Design review of an antibody Fv against a Marinitoga DUF4351 domain-containing protein

The target is a DUF4351 domain-containing protein from Marinitoga, possibly a single domain of it: MFENFVKAIDESLKESFEKGIEKGIFKGEKYMAINIARNLLFKRFGNKITPYLNNLDNLDIKTIEDLTNNIFDITLEDAIKILKNS

The starting Fv is numbered sequentially along each chain, with heavy and light residues prefixed H: and L: and target residues left unprefixed: VH: QVQLQQSGPELVRPGVSVKISCKGSGYTFTEEAMHWVKQSHAESLEWIGVIDPEDGVTNYNQKFKDKATMTVDISSSTAYLELARLTSEDSAIYYCARPEGDIPGFAYWGQGTLVTVSS VL: DIVMTQTPKFLLVSAGDKVTITCKASQSVLNFLTWYQQKPGQSPKLLIYYASNRYAGVPDRFTGSGYGTDFTFTISTVQAEDLAVYFCQQNFYLPYTFGGGTKVEIK

The predicted pose of the binder on its target:
Amino acid sequence: MFENFVKAIDESLKESFEKGIEKGIFKGEKYMAINIARNLLFKRFGNKITPYLNNLDNLDIKTIEDLTNNIFDITLEDAIKILKNS
Amino acid sequence: QVQLQQSGPELVRPGVSVKISCKGSGYTFTEEAMHWVKQSHAESLEWIGVIDPEDGVTNYNQKFKDKATMTVDISSSTAYLELARLTSEDSAIYYCARPEGDIPGFAYWGQGTLVTVSS
Amino acid sequence: DIVMTQTPKFLLVSAGDKVTITCKASQSVLNFLTWYQQKPGQSPKLLIYYASNRYAGVPDRFTGSGYGTDFTFTISTVQAEDLAVYFCQQNFYLPYTFGGGTKVEIK
């Protein structure tokens, strides 16, 4: 009977699905962090920040979240410096 | 009154370069970034890129990275778009455009510069 | 790049008709969606920003709505001077991208 073989396949499929969920959660968290930061940086600084906003893609998620957490305390100059430094 | 005045039409041969100017007046030139837009026909607008006049930082649409060069001259309040090695596909109206303050999108447009590449 | 799919391509309407134009983004642009009007021989003019805000001097017959990927532009009672090509543009992610345009003609 293939019961042990079927169980091994089922366990392998569960593991692949869980790993796929973990990758999806991490990418989704960075995707959301970038979108929140783009929105807040534009609302705070307007069009002066536009040339630099794609540089968010190159920052780690902690730096992106620090930008958004400090959005009311940072200056335009500070924001541009962070975005220009990858 | 904010005004963007572009240089006149260009009729050029293939392989030549052209440099379009856009003079901003009625505002402090460095207060807003300058954008460039290509209109190939009535229903085709393409964003070329943006330049920050304060420090000369650019962001190009990858489609135009090897075709277009954006520069500014702060002392004359003028932005420039240079188009290299022209082909018939580069025949279009080229606009400079800028936003207003914290409003997204382009509140102000130049009158457009027609570039015609004839063989 | 974010693809903006604009429909319809063409509208032939009578004065007083309601015009509805839609724009669909290939991924979310939040509310960073702008509508322009381009009359024959003119540069584009900004009508609507942030999906629904009328720019200064824009008549109230022009409205916009939407968020994320699906956006709608409406002329409630079209007038003869509204003959133009209308474009959407996303302003969320560089490169900025435009819809393919909608030519509105008045019969």

Every structure, and every gain, loss or neutral effect described here, is a computational estimate rather than a measurement.

In round 1, H:Asp102 to Leu and L:Leu94 to Tyr are introduced into the starting design, the first template, and predicted binding is weakened. H:Leu102, like the aspartate, only grazes the target. L:Tyr94 keeps the leucine's packing against Thr50 and Asn54 and its backbone hydrogen bond to Asn54, while adding hydrogen bonds to Thr50 and contact with Pro51. These richer contacts do not explain the decline, and neither substitution can be blamed alone.

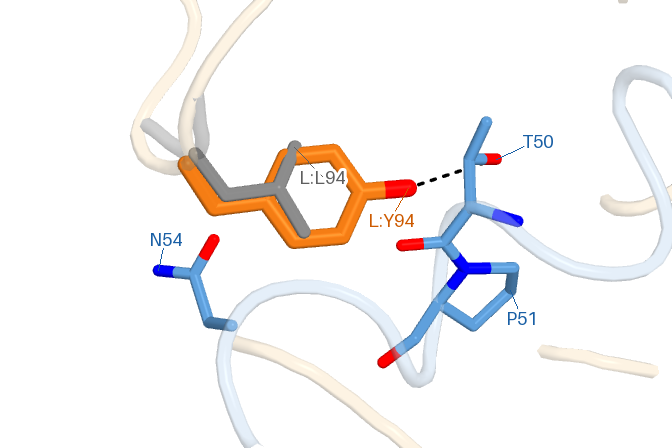
L:Leu94 to Tyr, with the old side chain in gray, the new one in orange and target Thr50, Pro51 and Asn54 in blue. Throughout, dashed lines are the polar contacts of just the one model drawn; the text goes by what most predictions agree on, which may be fewer bonds.

With H:Gly101 to His and H:Pro104 to Phe in round 2, computed binding comes out far weaker than for the template. The glycine's backbone hydrogen-bonds to Asn47, and the proline rests against Phe42. The variant cannot be placed reliably on the target. Glycine and proline both have unusual backbone preferences, so replacing them with bulky rings may distort CDR-H3.

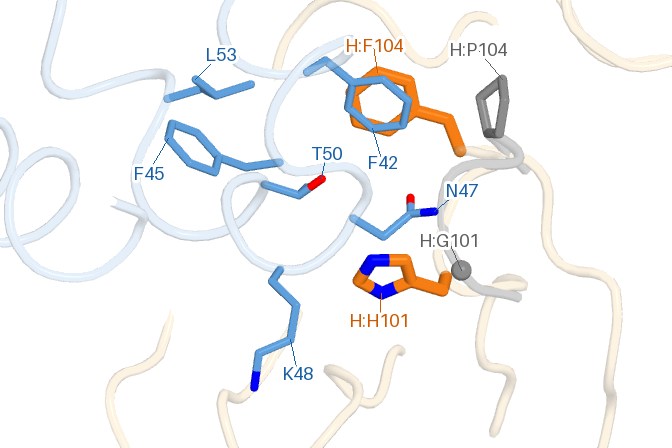
H:Gly101 to His and H:Pro104 to Phe, overlaid on the template's pose near Phe42, Phe45, Asn47 and Lys48.

The H:Pro104 to Gln mutant of round 3 is expected to bind far less avidly than the template. Again no dependable binding geometry emerges, this time from changing the proline alone. Its ring probably both shapes the loop and offers Phe42 a compact nonpolar surface, a combination that neither glutamine nor phenylalanine reproduces.

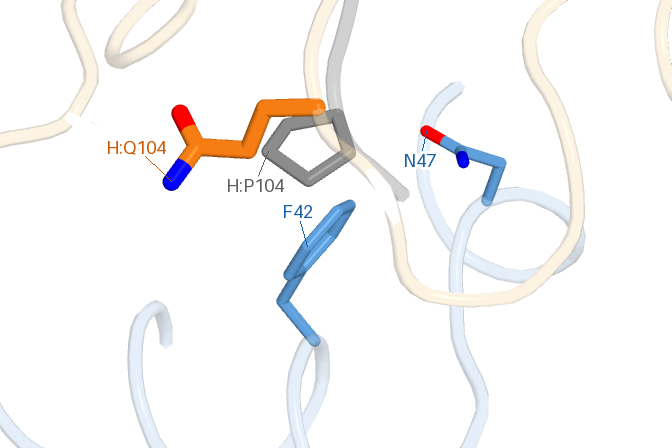
H:Pro104 to Gln beside Phe42 and Asn47.

After H:Pro99 to Asn in round 4, modelled binding moves downward. The asparagine still lies against Asn47, and H:Glu32 and the H:Ala33 backbone gain hydrogen bonds to that residue. However, the backbones of H:Gly101 and H:Ile103 each lose one, and L:Tyr50 no longer packs against Phe42. The proline plausibly holds CDR-H3 in the shape that presents its backbone to Asn47.

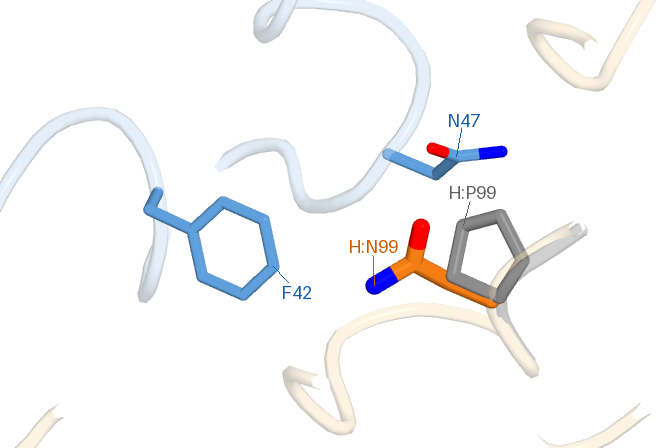
H:Pro99 to Asn near Phe42 and Asn47, with the template overlaid on the variant's pose.

In round 5, L:Tyr50 to Val severely undermines the predicted interaction. The tyrosine lies against Phe42, whereas the valine variant has no trustworthy placement to inspect. A short, branched side chain may fail to replace the ring's contact with the target or its support for neighbouring binder loops.

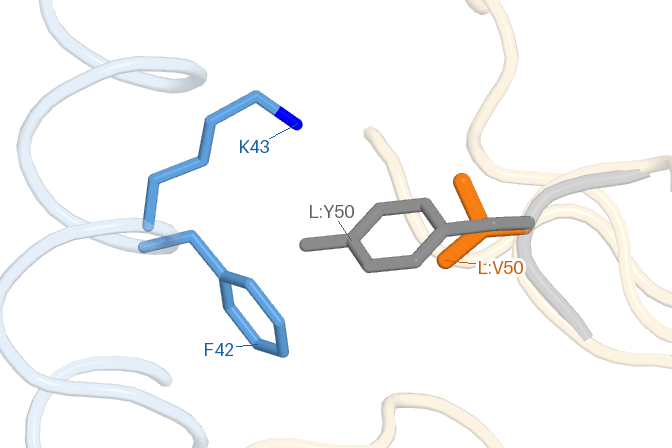
L:Tyr50 to Val, overlaid on the template's pose beside Phe42 and Lys43.

When round 6 introduces H:Pro99 to His and L:Tyr50 to Gln, predicted binding is greatly weakened. The original residues meet Asn47 and Phe42 respectively, and the position of their replacements is too uncertain to interpret. Their effects cannot be separated, though both sites have already proved sensitive in the model. The starting design remains the template.

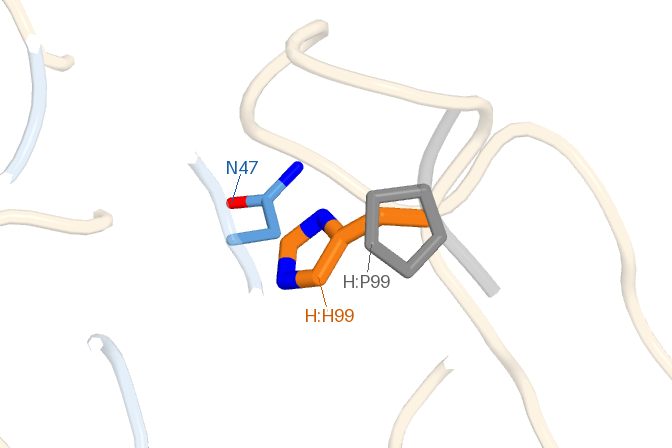
H:Pro99 to His beside Asn47.

With H:Ala33 to Val and L:Tyr96 to Trp in round 7, computed binding comes out far stronger. Where the alanine only brushes Pro51, valine nestles against Asn47, Lys48 and Pro51. Tryptophan likewise turns a marginal contact with Thr50 into real packing. The larger side chains appear to fill spare room, outweighing the lost backbone-to-backbone hydrogen bond between H:Gly101 and Asn47. Their shares of the gain are unknown, and both enter the template.

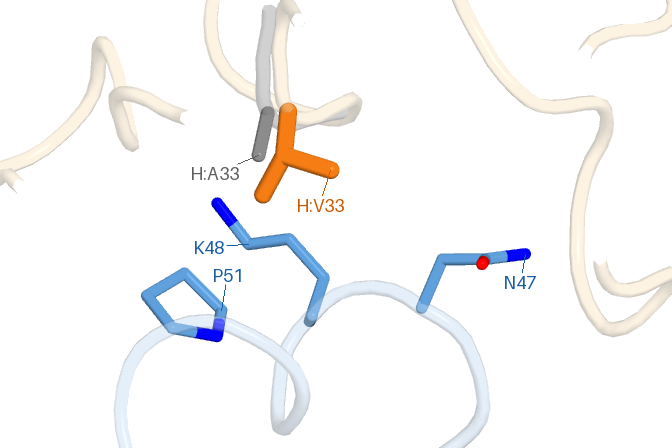
H:Ala33 to Val among Asn47, Lys48 and Pro51.

The round 8 mutant, L:Phe32 to Trp with L:Tyr93 to Pro, is expected to bind less avidly than the new template. Tryptophan covers Asn39 and Phe42 as phenylalanine does. Proline gives up the tyrosine's hydrogen bond to Asp57 and scarcely reaches Arg38 or Asn54. L:Leu30 and L:Tyr50 also lose packing, although H:Gly101 regains its bond. The reduced contact at L:93 is a plausible cause, but the bulkier tryptophan may contribute.

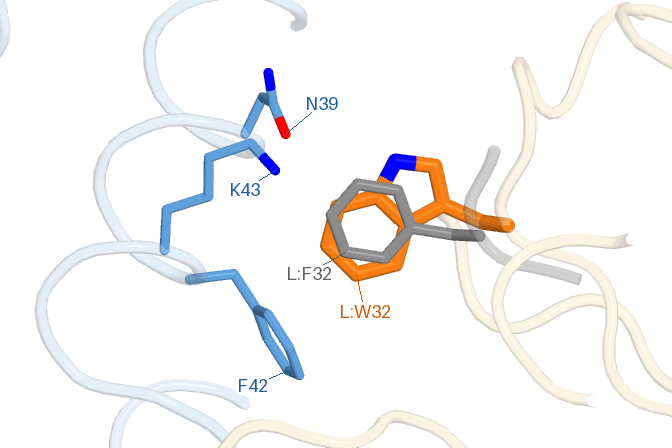
L:Phe32 to Trp beside Asn39, Phe42 and Lys43.

After L:Tyr93 to Arg and the reversal of L:Trp96 to Tyr in round 9, modelled binding moves neither up nor down appreciably. The arginine lies along Arg38 and forms a salt bridge with Asp57, so repulsion from one may offset attraction to the other. L:Tyr96 again hardly meets Thr50. This hints that tryptophan is the smaller part of the round 7 gain, unless the arginine compensates for its loss. The template is unchanged.

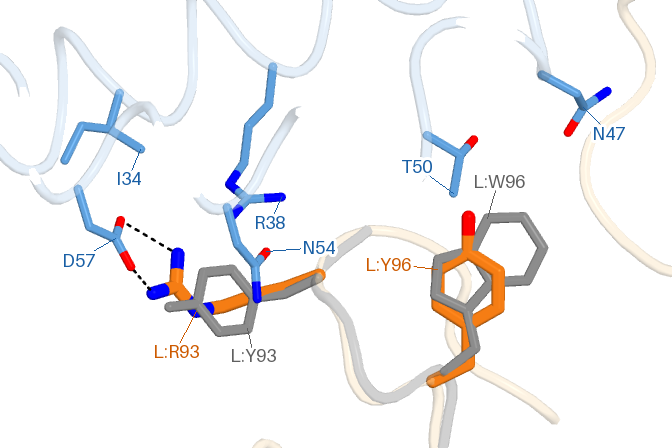
L:Tyr93 to Arg and L:Trp96 to Tyr, with Arg38, Thr50, Asn54 and Asp57 among the target residues shown.

In round 10, H:Val33 to Ala and H:Glu100 to Asp sharply undermine the predicted interaction. Alanine still meets Asn47 and Pro51 but loses the packing against Lys48, while aspartate lacks even the glutamate's faint contact with Asn47. The binder shifts, and Asn47 trades hydrogen bonds with the H:Gly101 and H:Ile103 backbones for others with H:Glu32, H:Ala33 and H:His35. This fits an important role for the valine, though shortening H:Glu100 could also unsettle CDR-H3.

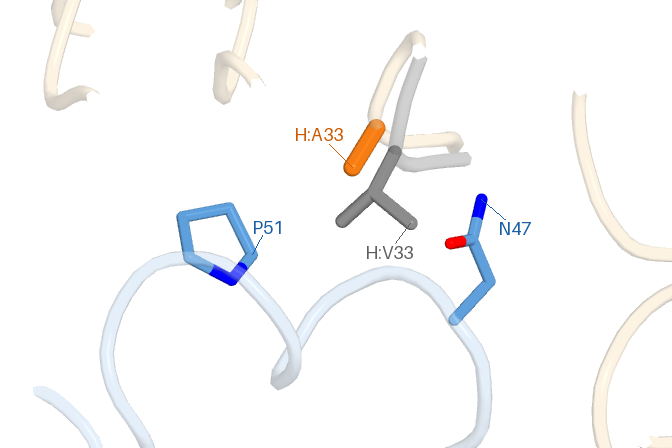
H:Val33 to Ala near Asn47 and Pro51, with the template overlaid on the variant's pose.

When H:Asp102 to Tyr is introduced in round 11, predicted binding improves. The aspartate only skims the target, whereas the tyrosine settles against Phe45 and Gly46. A flat ring probably suits this spot because glycine leaves the target's backbone exposed. H:Gly101 recovers its backbone-to-backbone bond with Asn47, while H:Asn59 loses a hydrogen bond to the Pro51 backbone. The tyrosine is carried forward.

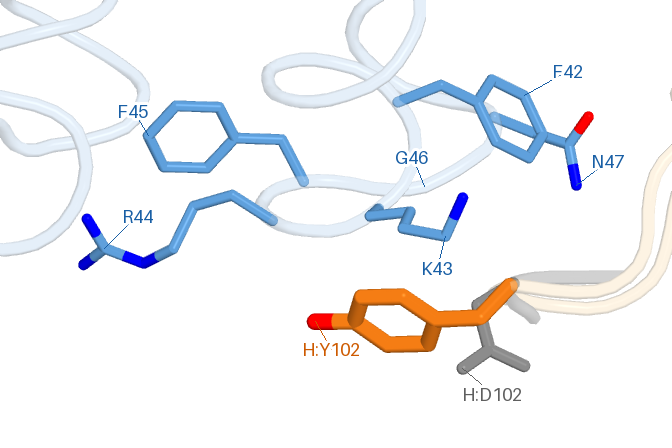
H:Asp102 to Tyr alongside the target segment from Phe42 to Asn47.

With L:Phe32 to His and L:Tyr93 to Arg in round 12, computed binding comes out about equal to the template's. Histidine stays against Phe42 and exchanges packing with Asn39 for a hydrogen bond. In this template L:Tyr93 packs only against Arg38; arginine keeps that contact and again pairs with Asp57, at the price of neighbouring positive charges. The L:Phe92 backbone loses its bond to Arg38. Gains and costs may cancel, and neither substitution is kept.

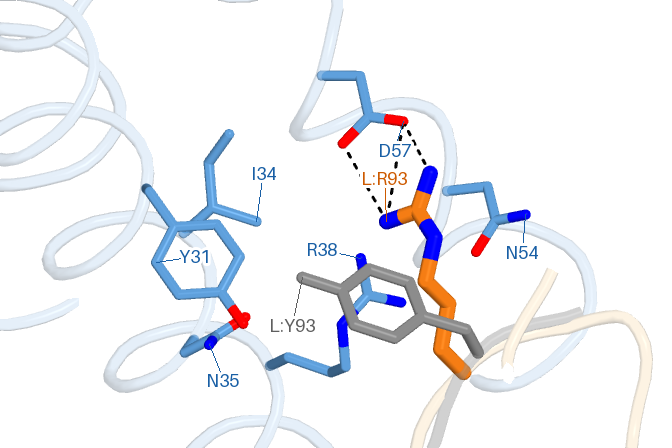
L:Tyr93 to Arg near Asn35, Arg38, Asn54 and Asp57.

The round 13 mutant, L:Phe32 to Tyr with L:Tyr93 to Ile, is expected to bind more avidly than the template. Of the residues tried at L:32, only tyrosine both hydrogen-bonds to Asn39 and packs against Asn39 and Phe42. Isoleucine preserves the contact with Arg38 without adding a charge. New packing appears between H:Asp52 and Tyr52 and between L:Phe92 and Asn39, although the L:Phe92 backbone bond to Arg38 goes. L:Tyr50 also stops packing against Phe42, so that contact alone may not explain round 5. Both substitutions join the template, with the credit undivided.

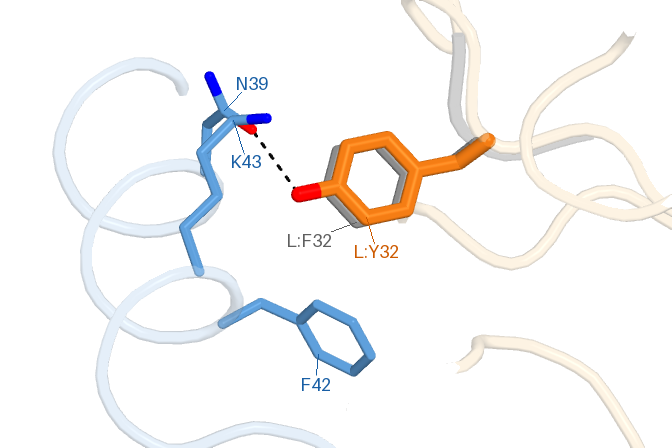
L:Phe32 to Tyr beside Asn39, Phe42 and Lys43.

After H:Tyr102 to Phe in round 14, modelled binding stays essentially level. Phenylalanine covers Phe45 and Gly46 just as tyrosine does, suggesting that the ring matters and the hydroxyl adds little. The template keeps its tyrosine.

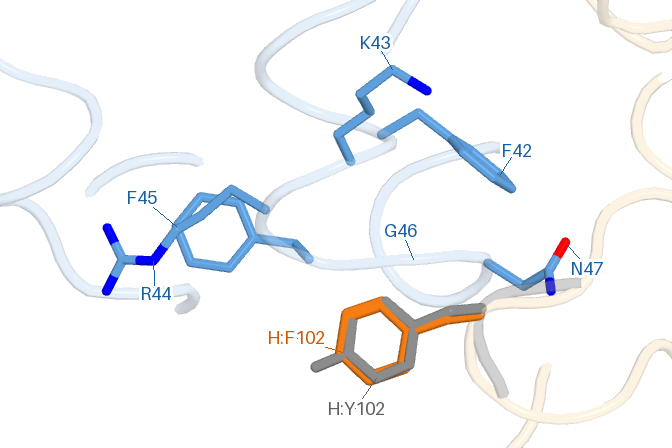
H:Tyr102 to Phe alongside the target segment from Phe42 to Asn47.

In round 15, H:Asp52 to Gln and H:Tyr102 to Glu severely undermine the predicted interaction. Glutamine lies against Pro51 and Tyr52 but lacks the aspartate's salt bridge to Lys48 and hydrogen bond to Tyr52. Glutamate abandons Phe45 and Gly46 and only grazes Asn47. H:Thr30 loses its bond to Lys48, H:Val33 its packing there, and H:Gly101 its backbone-to-backbone bond with Asn47. Losing either the charge pair or the ring could be costly, and this round does not separate them.

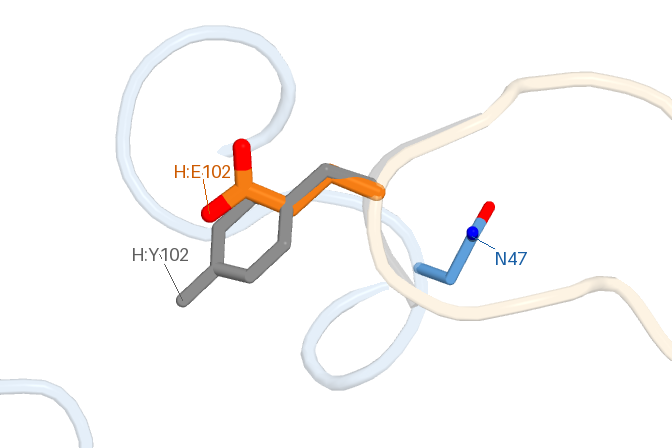
H:Tyr102 to Glu near Asn47, with the template overlaid on the variant's pose.

The best design is the round 13 template, which carries H:Val33, H:Tyr102, L:Tyr32, L:Ile93 and L:Trp96. Its interface is modelled with confidence, and it is predicted to bind far better than the start.

Its sequence is: VH: QVQLQQSGPELVRPGVSVKISCKGSGYTFTEEVMHWVKQSHAESLEWIGVIDPEDGVTNYNQKFKDKATMTVDISSSTAYLELARLTSEDSAIYYCARPEGYIPGFAYWGQGTLVTVSS VL: DIVMTQTPKFLLVSAGDKVTITCKASQSVLNYLTWYQQKPGQSPKLLIYYASNRYAGVPDRFTGSGYGTDFTFTISTVQAEDLAVYFCQQNFILPWTFGGGTKVEIK

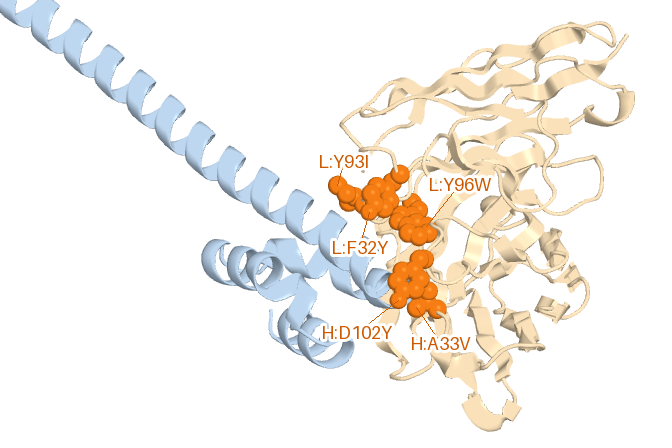
The final complex, with the target in pale blue, the binder in pale orange and side chains that differ from the start as orange spheres.

The predictions favor a binder that closely surrounds the target from Phe42 to Tyr52. In CDR-H3, that means keeping H:Pro99, H:Gly101 and H:Pro104, with backbone hydrogen bonds to Asn47, and placing an aromatic ring at H:102 over Phe45 and Gly46. Nearby, they favor a compact hydrophobic valine at H:33 and an aspartate at H:52 for Lys48 and Tyr52. H:Glu54 and H:Asp55 add salt bridges to Lys48 and Lys84, though neither is tested.

On the light chain, the favored combination is tyrosine at L:32 for Asn39 and Phe42, isoleucine at L:93 against Arg38, and leucine at L:94 with a possibly dispensable tryptophan at L:96 against Thr50. These preferences, like those at H:33 and H:52, rest on paired substitutions. The predictions argue against replacing the CDR-H3 prolines or removing the ring at L:50 and, less directly, against an acidic residue at H:102 or proline at L:93. Extra hydrogen bonds alone do not guarantee a predicted gain, whereas every improvement here comes with added packing.